Target, a polyketide cyclase/dehydrase from Nocardia (possibly one domain of it): MPNNLEASIDIAAAPEKVWSIVSDLSRVSELSPTTLKMIALGGVRDGAFTVNVNKVGWKIYPTTSRIVSFEPNKSFAFRMNENRTVWRYDLQPTATGTRVVETRTVDAKGLPGWLRGTIKVAMGGEQKFEADLVAGMRETLSKVKAAAER

Starting nanobody: QVQLVESGGGLVQTGDSLRLSCAASGRIDSLLFMGWFRQAPGKERELVAAINWFNESTYYADFAKGRFTISRDNAKNMLYLRMSSLKPEDTAVYYCAAVELFFDSKKVDLYEYWGQGTQVTVSS

Here is the predicted structure of the unmutated complex.
């Protein structure tokens, strides 16, 4: 299985302000290093189906997700359908504002046993790619901080 | 602009099959996805099934797997949902939806389009 990835940042703004930024899909291109656009069909809510357009290098490609957590001022998470990764933002009130924890996990639930085994074997050499992902997660959090503290 | 028109709904009995159709017209050359959603009284609109317009990969809600089949006819710009083994809990208004990719040298946008809905009622 791919490693669980995590990044966090402390933001000098109330959770409500931070929430208005991380949950606003129209800002995704400002915040994400790879996603150009993301829309939730029928509106942003728990269980919503999203369509996304991404760019990595010269390649542009679509993905889809399902919102799996939408708790205002607390958590926002979506599961990518194509690779079953779950991306989550958790907002934690602090004495001076908000701590945001961004995580990427792999949801193997519902995969056939032989496929789960194949994924486990394939994970072994991707440390550089995961380091690049964590750097991108930190960049996203820095942009959220900058937007929230204006 | 994309226009979507659903048809094929109606009143059926538990265990019956039904095929919904969605005709797409207008600026359809850059559709990225199409799908079926449903809304039961007092509930939020939920995904039933979707299809990637480029590679034809499909996605199904858990309740639909094994009972419903999404398909398309590119020549007629039609999207279909074949529903079998229908249950009373499948009673809802079924909506066709599409996502258009707008892409030019300066920006990328996504636009969603919805049909008017077609009622499916499954009696016990």
């Amino acid at each position: 299985m791919p490693n669980n990835l995590e990044a966090s940042i402390d933001i000098a703004a109330a959770p409500e302000k931070v929430w208005s930024i991380v949950s606003d899909l129209s800002r995704v291109s400002e915040l994400s290093p790879t996603t150009l656009k993301m829309i939730a069909l029928g509106g942003v809510r728990d269980g919503a189906f999203t369509v996304n357009v991404n760019k990595v290098g010269w390649k542009i490609y679509p993905t889809t997700s399902r919102i799996v957590s939408f708790e205002p001022n607390k958590s926002f998470a979506f599961r990518m359908n194509e690779n079953r990764t779950v991306w989550r933002y958790d907002l934690q009130p602090t004495a001076t504002g908000t701590r945001v924890v961004e995580t990427r996990t792999v949801d193997a639930k519902g995969l056939p046993g032989w496929l789960r085994g194949t994924i486990k074997v394939a994970m072994g050499g991707e440390q550089k790619f995961e380091a690049d992902l964590v750097a991108g997660m930190r960049e996203t959090l820095s942009k959220v901080k900058a937007a929230a503290e204006r | 602009q994309v226009q979507l028109v659903e048809s094929g709904g109606g009143l059926v009995q538990t265990g019956d099959s039904l095929r919904l159709s969605c005709a797409a017209s207008g600026r359809i050359d850059s559709l990225l996805f199409m799908g079926w959603f449903r809304q039961a009284p007092g509930k939020e609109r939920e995904l039933v099934a979707a299809i990637n317009w480029f590679n034809e990969s499909t996605y199904y809600a858990d309740f639909a797997k094994g009972r419903f089949t999404i398909s398309r006819d590119n020549a007629k710009n039609m999207l279909y949902l074949r529903m079998s083994s229908l249950k009373p809990e499948d009673t809802a208004v079924y909506y066709c939806a599409a996502v258009e990719l707008f892409f030019d040298s300066k920006k990328v946008d996504l636009y969603e389009y919805w049909g008017q809905g077609t009622q499916v009622t499954v009696s016990s």

The site lay across the target's strands, where Leu36, Ile39, Phe49, Val51, Val53 and Ile60 offered hydrophobic surface beside Lys37, Pro62 and Thr64. Target loops added Leu41, Gly42, Arg45, Asn81 and Glu82. Numbering is sequential along each chain, not an antibody scheme, and every substitution was in the nanobody. All structures and binding outcomes here were predicted by a model, and none was measured in an assay.

## Variant 1

Ala50 to Met in CDR2 was paired with Leu110 to Trp in CDR3. Ala50 had rested on the target's Phe49, and Leu110 on its Lys37, Ile39, Val51, Asn52 and Val53. Predicted affinity fell sharply against the starting design, which remained the running best. The model could not place the variant confidently. Either larger side chain may have crowded the interface.

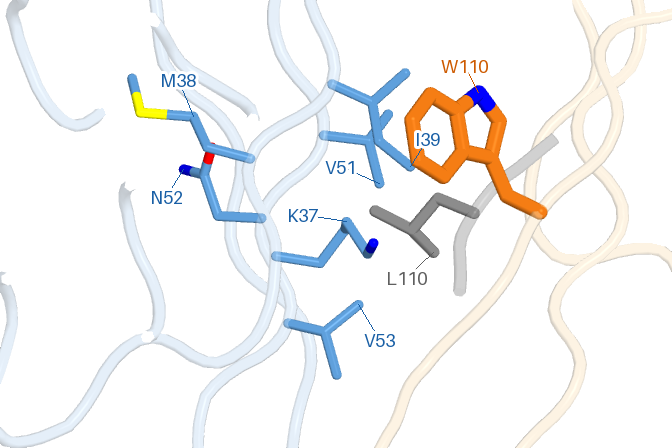
Leu110 to Trp, with the old side chain gray, the new one orange and target residues, including Lys37, Ile39 and Val53, blue. Here and below, any dashes link polar atoms that lie close in one sampled model; the text counts only contacts that most of the models share.

## Variant 2

Leu110 to Ile was made alone, on the same target patch between Lys37 and Val53. The variant was less likely to bind, by the model. Isoleucine kept the target's Lys37, Ile39 and Val53 and added Met38, but lost Val51 and Asn52. Branching nearer the backbone probably suited this surface less well, despite the same size and hydrophobicity.

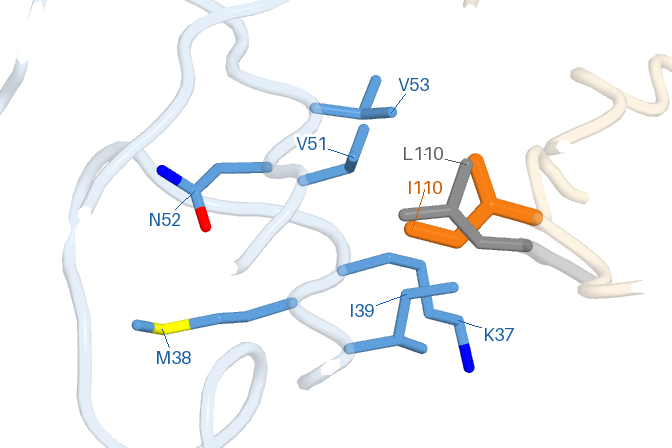
Leu110 to Ile beside the target's Lys37, Met38, Ile39, Val51, Asn52 and Val53.

## Variant 3

Leu32 to Val in CDR1 came with Leu110 to Tyr. Leu32 had only grazed the target's Val51, Val53 and Pro62, while Leu110 sat firmly on the strands. A large fall in predicted affinity followed, with no reliable binding arrangement. Tyrosine may have been too bulky, though the shorter residue at 32 could also have contributed.

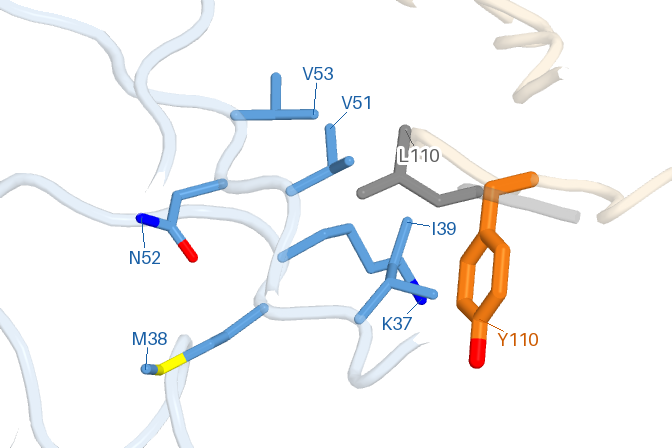
Leu110 to Tyr near the target's Lys37, Ile39, Val51 and Val53.

## Variant 4

Leu110 to Ser changed only the residue lying against the target's Ile39, Val51 and Val53. By the model, binding became far less likely, and the complex was uncertain. A small polar side chain presumably left that hydrophobic patch uncovered.

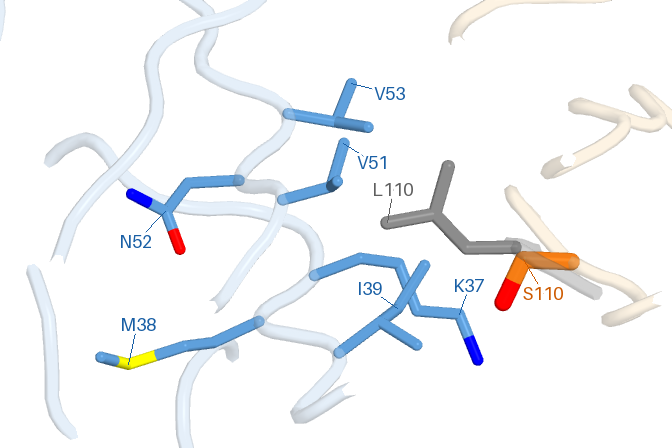
Leu110 to Ser with the target's Ile39, Val51, Val53 and their neighbors.

## Variant 5

Leu101 to Trp altered a CDR3 residue that had just brushed the target's Val53. Predicted affinity dropped steeply, and no dependable pose emerged. So light a contact did not explain the loss, but the large ring may have clashed or reshaped the loop.

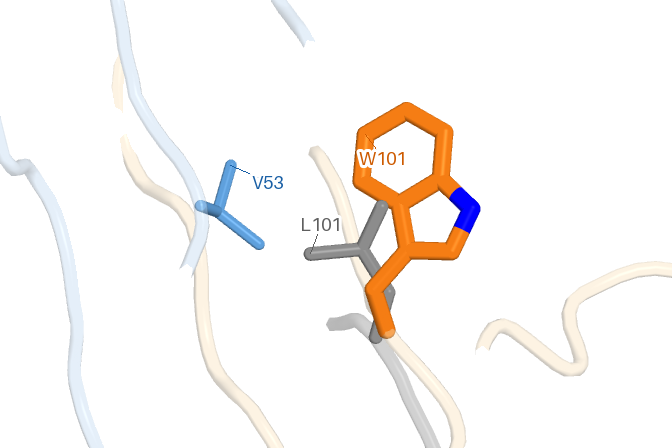
Leu101 to Trp next to the target's Val53.

## Variant 6

Phe33 to Thr in CDR1 accompanied Leu110 to Asp. Phe33 had covered the target's Val51, Pro62 and Thr64, and Leu110 the adjoining patch. This variant was much less likely to bind, by the model, and could not be positioned with confidence. Losing the ring or putting a charge against hydrophobic residues could each have been responsible.

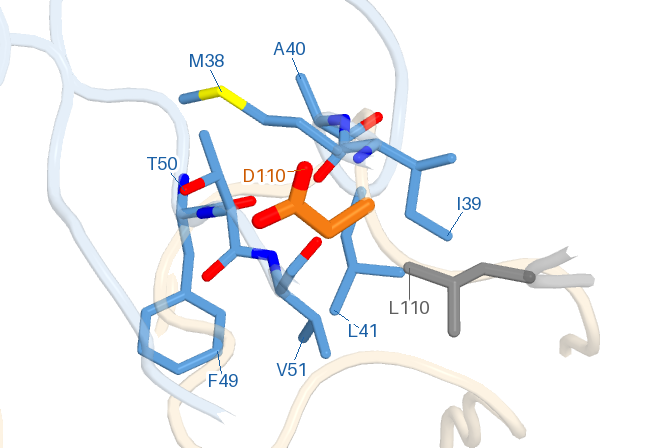
Leu110 to Asp, laid onto the earlier design's pose, near the target's Ile39, Leu41, Phe49 and Val51.

## Variant 7

Glu112 to Gln replaced a CDR3 residue that had leaned on the target's Leu41 and hydrogen-bonded to its Gly42 backbone. Predicted affinity fell a long way, leaving no trustworthy pose. Glutamine is nearly the same shape, so the charge probably mattered, perhaps because a carboxylate is a stronger hydrogen-bond acceptor.

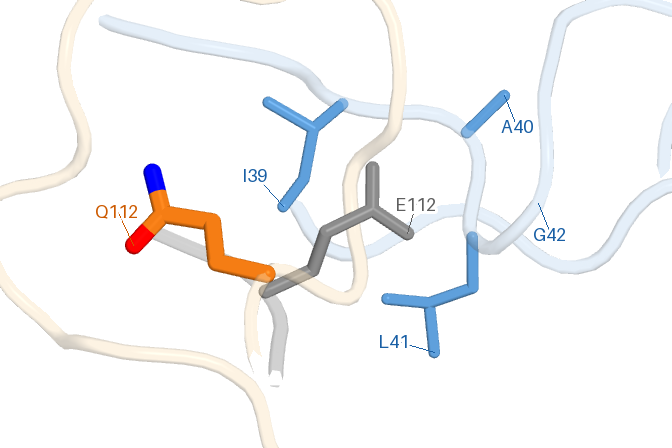
Glu112 to Gln, laid onto the earlier design's pose, by the target's Leu41 and Gly42.

## Variant 8

Asp109 to Gln changed the CDR3 residue that had formed a salt bridge with the target's Lys37. Predicted affinity held about level, and the starting design stayed the running best. Glutamine made only a glancing contact with the lysine, while the nanobody's Tyr59 gained contact with the target's Thr64. The salt bridge seemed dispensable, perhaps because water competed for it or the new contact compensated.

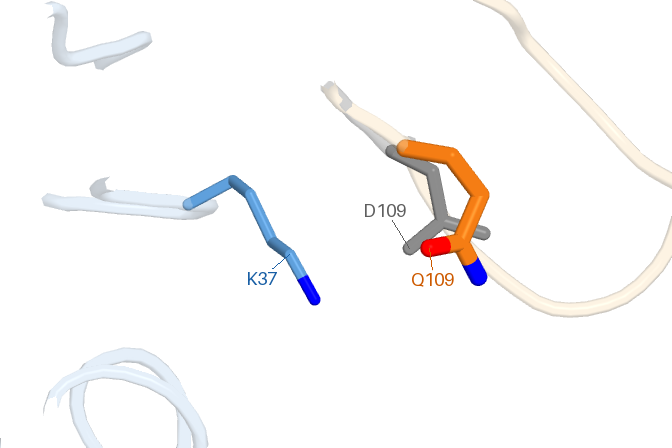
Asp109 to Gln beside the target's Lys37.

## Variant 9

Tyr59 to Asn in CDR2 was combined with Leu110 to Phe. Tyr59 had lain against the target's Asn81 and hydrogen-bonded to its Glu82, and Leu110 had covered the Ile39 patch. The model rated binding far less likely and found no convincing placement. An ill-fitting ring at 110 was plausible, but its effect could not be separated from that of Asn59.

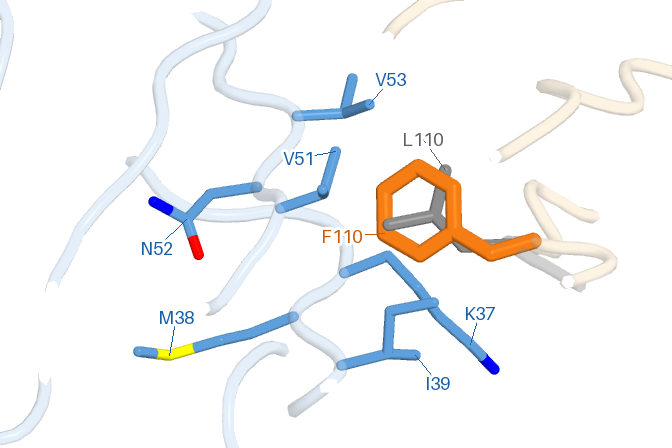
Leu110 to Phe among the target's Lys37, Ile39, Val51 and Val53.

## Variant 10

Tyr59 to Leu, on its own, replaced the side chain that had met the target's Asn81 and Glu82. Predicted affinity rose, and this became the running best. Leucine gave up the hydrogen bond, kept Asn81 and reached the target's Phe49, which the nanobody's Ala50 no longer contacted. Hydrophobic packing on that ring was probably worth more than the polar bond.

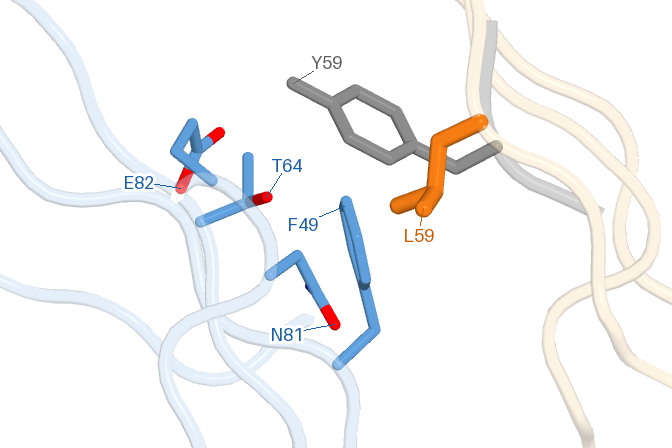
Tyr59 to Leu with the target's Phe49, Thr64, Asn81 and Glu82.

## Variant 11

Leu59 to Phe was tried with Leu110 to Met. Leu59 had touched the target's Phe49 and Asn81, and Leu110 still lay between its Lys37 and Val53. Predicted affinity fell far below that of the running best, and the pose was unresolved. Both replacements were hydrophobic, which suggested that shape mattered at one position or both.

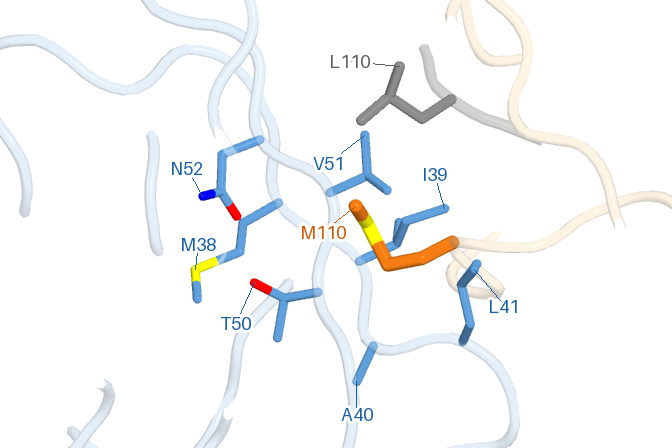
Leu110 to Met, laid onto the earlier design's pose, near the target's Ile39, Leu41 and Val51.

## Variant 12

Phe103 to Leu and Tyr111 to Asp were both in CDR3. Neither old residue touched the target consistently in the running best, although Phe103 had met its Ile60 at the start. The variant was more likely to bind, by the model, and both substitutions were carried forward. Neither new residue made a lasting contact, so the interface offered no explanation. An effect on loop shape was possible.

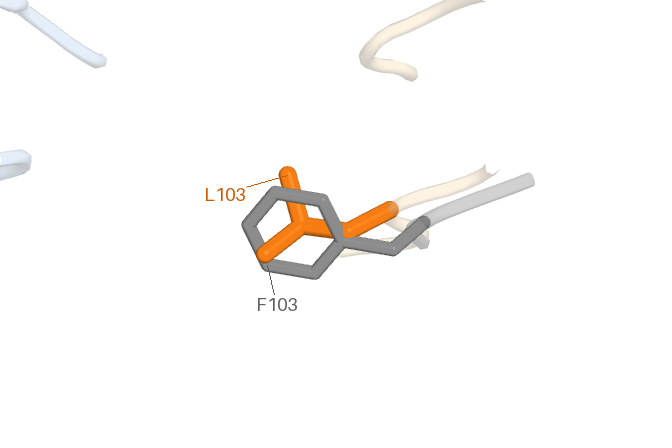
Phe103 to Leu, with no target residue close enough to be drawn.

## Variant 13

Ser30 to Arg joined Phe33 to Tyr in CDR1. Ser30 had no regular target partner, while Phe33 lay on the target's Val51, Pro62 and Thr64. Predicted affinity rose, giving a new running best with both substitutions. Arg30 found no stable partner, and Tyr33 kept Val51 and Thr64 but lost Pro62. The hydroxyl may have suited the polar edge of the site, but the contacts did not show which substitution helped.

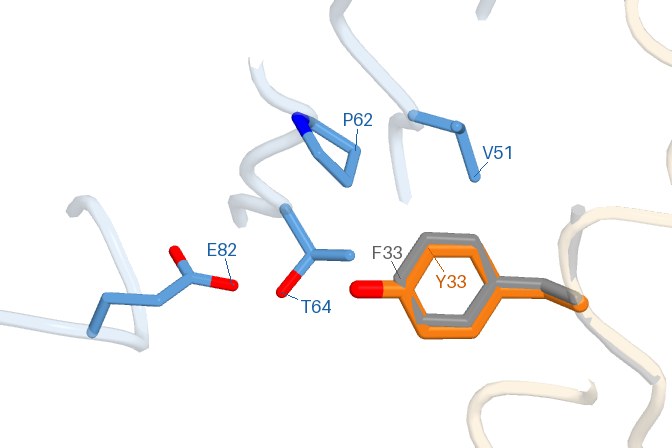
Phe33 to Tyr beside the target's Val51, Pro62, Thr64 and Glu82.

## Variant 14

Tyr33 to Phe was paired with Asp111 to Ile. Tyr33 had rested on the target's Val51 and Thr64, and Asp111 now skimmed its Ile39. Binding became less likely, by the model, so neither substitution was kept. Phe33 regained the target's Pro62, and Ile111 still only skimmed Ile39. The nanobody's Leu110 picked up the target's Asn52, while its Val108 lost the target's Lys37. The result fitted a preference for Tyr33, Asp111 or both.

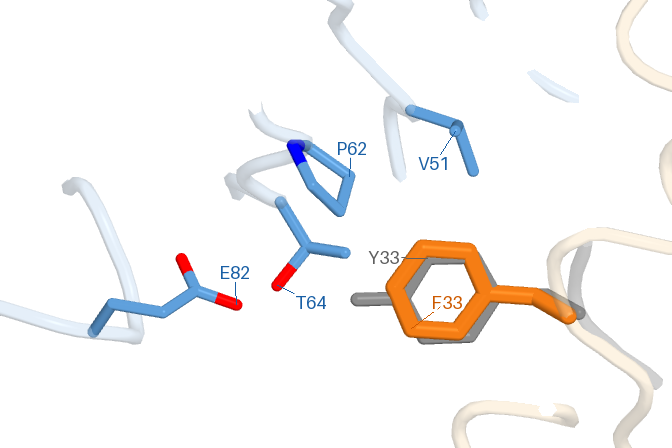
Tyr33 to Phe with the target's Val51, Pro62, Thr64 and Glu82.

## Variant 15

Asp109 to Glu came with Leu110 to His. Asp109 had paired with the target's Lys37, and Leu110 had covered its Lys37, Ile39, Val51 and Val53. Predicted affinity fell heavily. Glu109 scarcely reached the lysine, and His110 lost both valines. Elsewhere in CDR3, Val99, Leu103 and Val108 lost the target's Val51, Ile60 and Val53 respectively, though Leu101 gained Val53. Since variant 8 had tolerated losing the salt bridge, polar histidine was the likelier cause, though it was not tested alone.

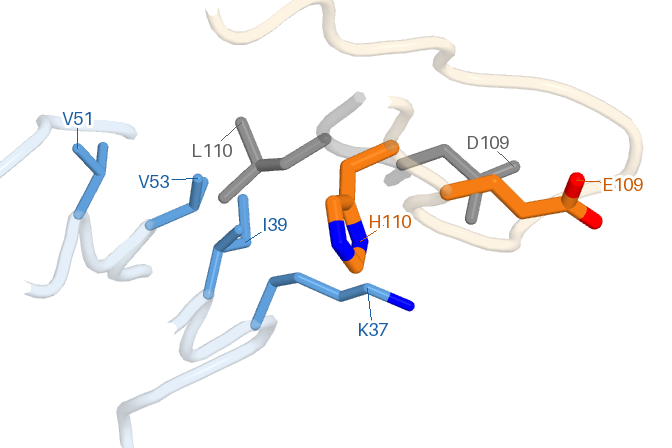
Leu110 to His and Asp109 to Glu by the target's Lys37, Ile39, Val51 and Val53.

## The final design

The overall best was variant 13: QVQLVESGGGLVQTGDSLRLSCAASGRIDRLLYMGWFRQAPGKERELVAAINWFNESTLYADFAKGRFTISRDNAKNMLYLRMSSLKPEDTAVYYCAAVELFLDSKKVDLDEYWGQGTQVTVSS

It carried Ser30 to Arg, Phe33 to Tyr, Tyr59 to Leu, Phe103 to Leu and Tyr111 to Asp. Its predicted affinity was far above that of the start, and its interface was modelled with confidence.

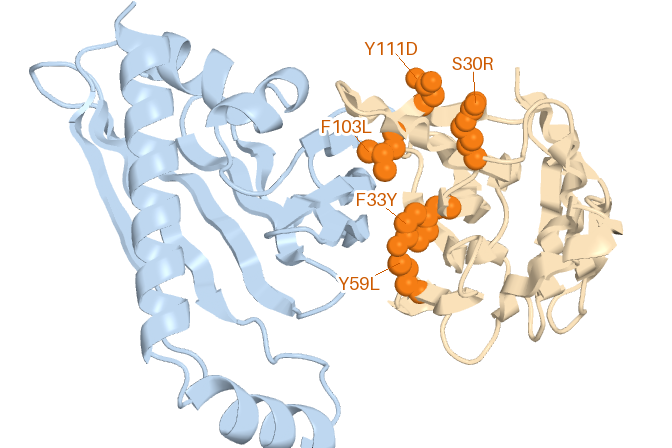
The final complex, with the target pale blue, the nanobody pale orange and side chains that differ from the start as orange spheres.

The predictions favored close-fitting hydrophobic cover of the target's strands. The nanobody's Leu110 was central, lying on the target's Lys37, Ile39, Val51 and Val53, and even isoleucine was a poorer substitute. Leucine was preferred to tyrosine at 59, facing the target's Phe49, and glutamate to glutamine at 112, by its Gly42 backbone. The best design also kept an aromatic ring at 33, over the target's Val51 and Thr64. The charge at 109 appeared optional, and Arg30, Leu103 and Asp111 helped only as members of pairs, their separate roles unknown.

Other nanobody contacts were never varied. Val99 and Val108 lay on the strands, framework residues Phe37, Leu47 and Trp114 covered the target's Leu41 and Phe49, and Glu44 formed a salt bridge with its Arg45.

The predictions argued against serine at 110, tryptophan at 101 and removing the charge at 112. Aromatic, acidic and methionine replacements at 110 also fared badly, though always alongside a second substitution.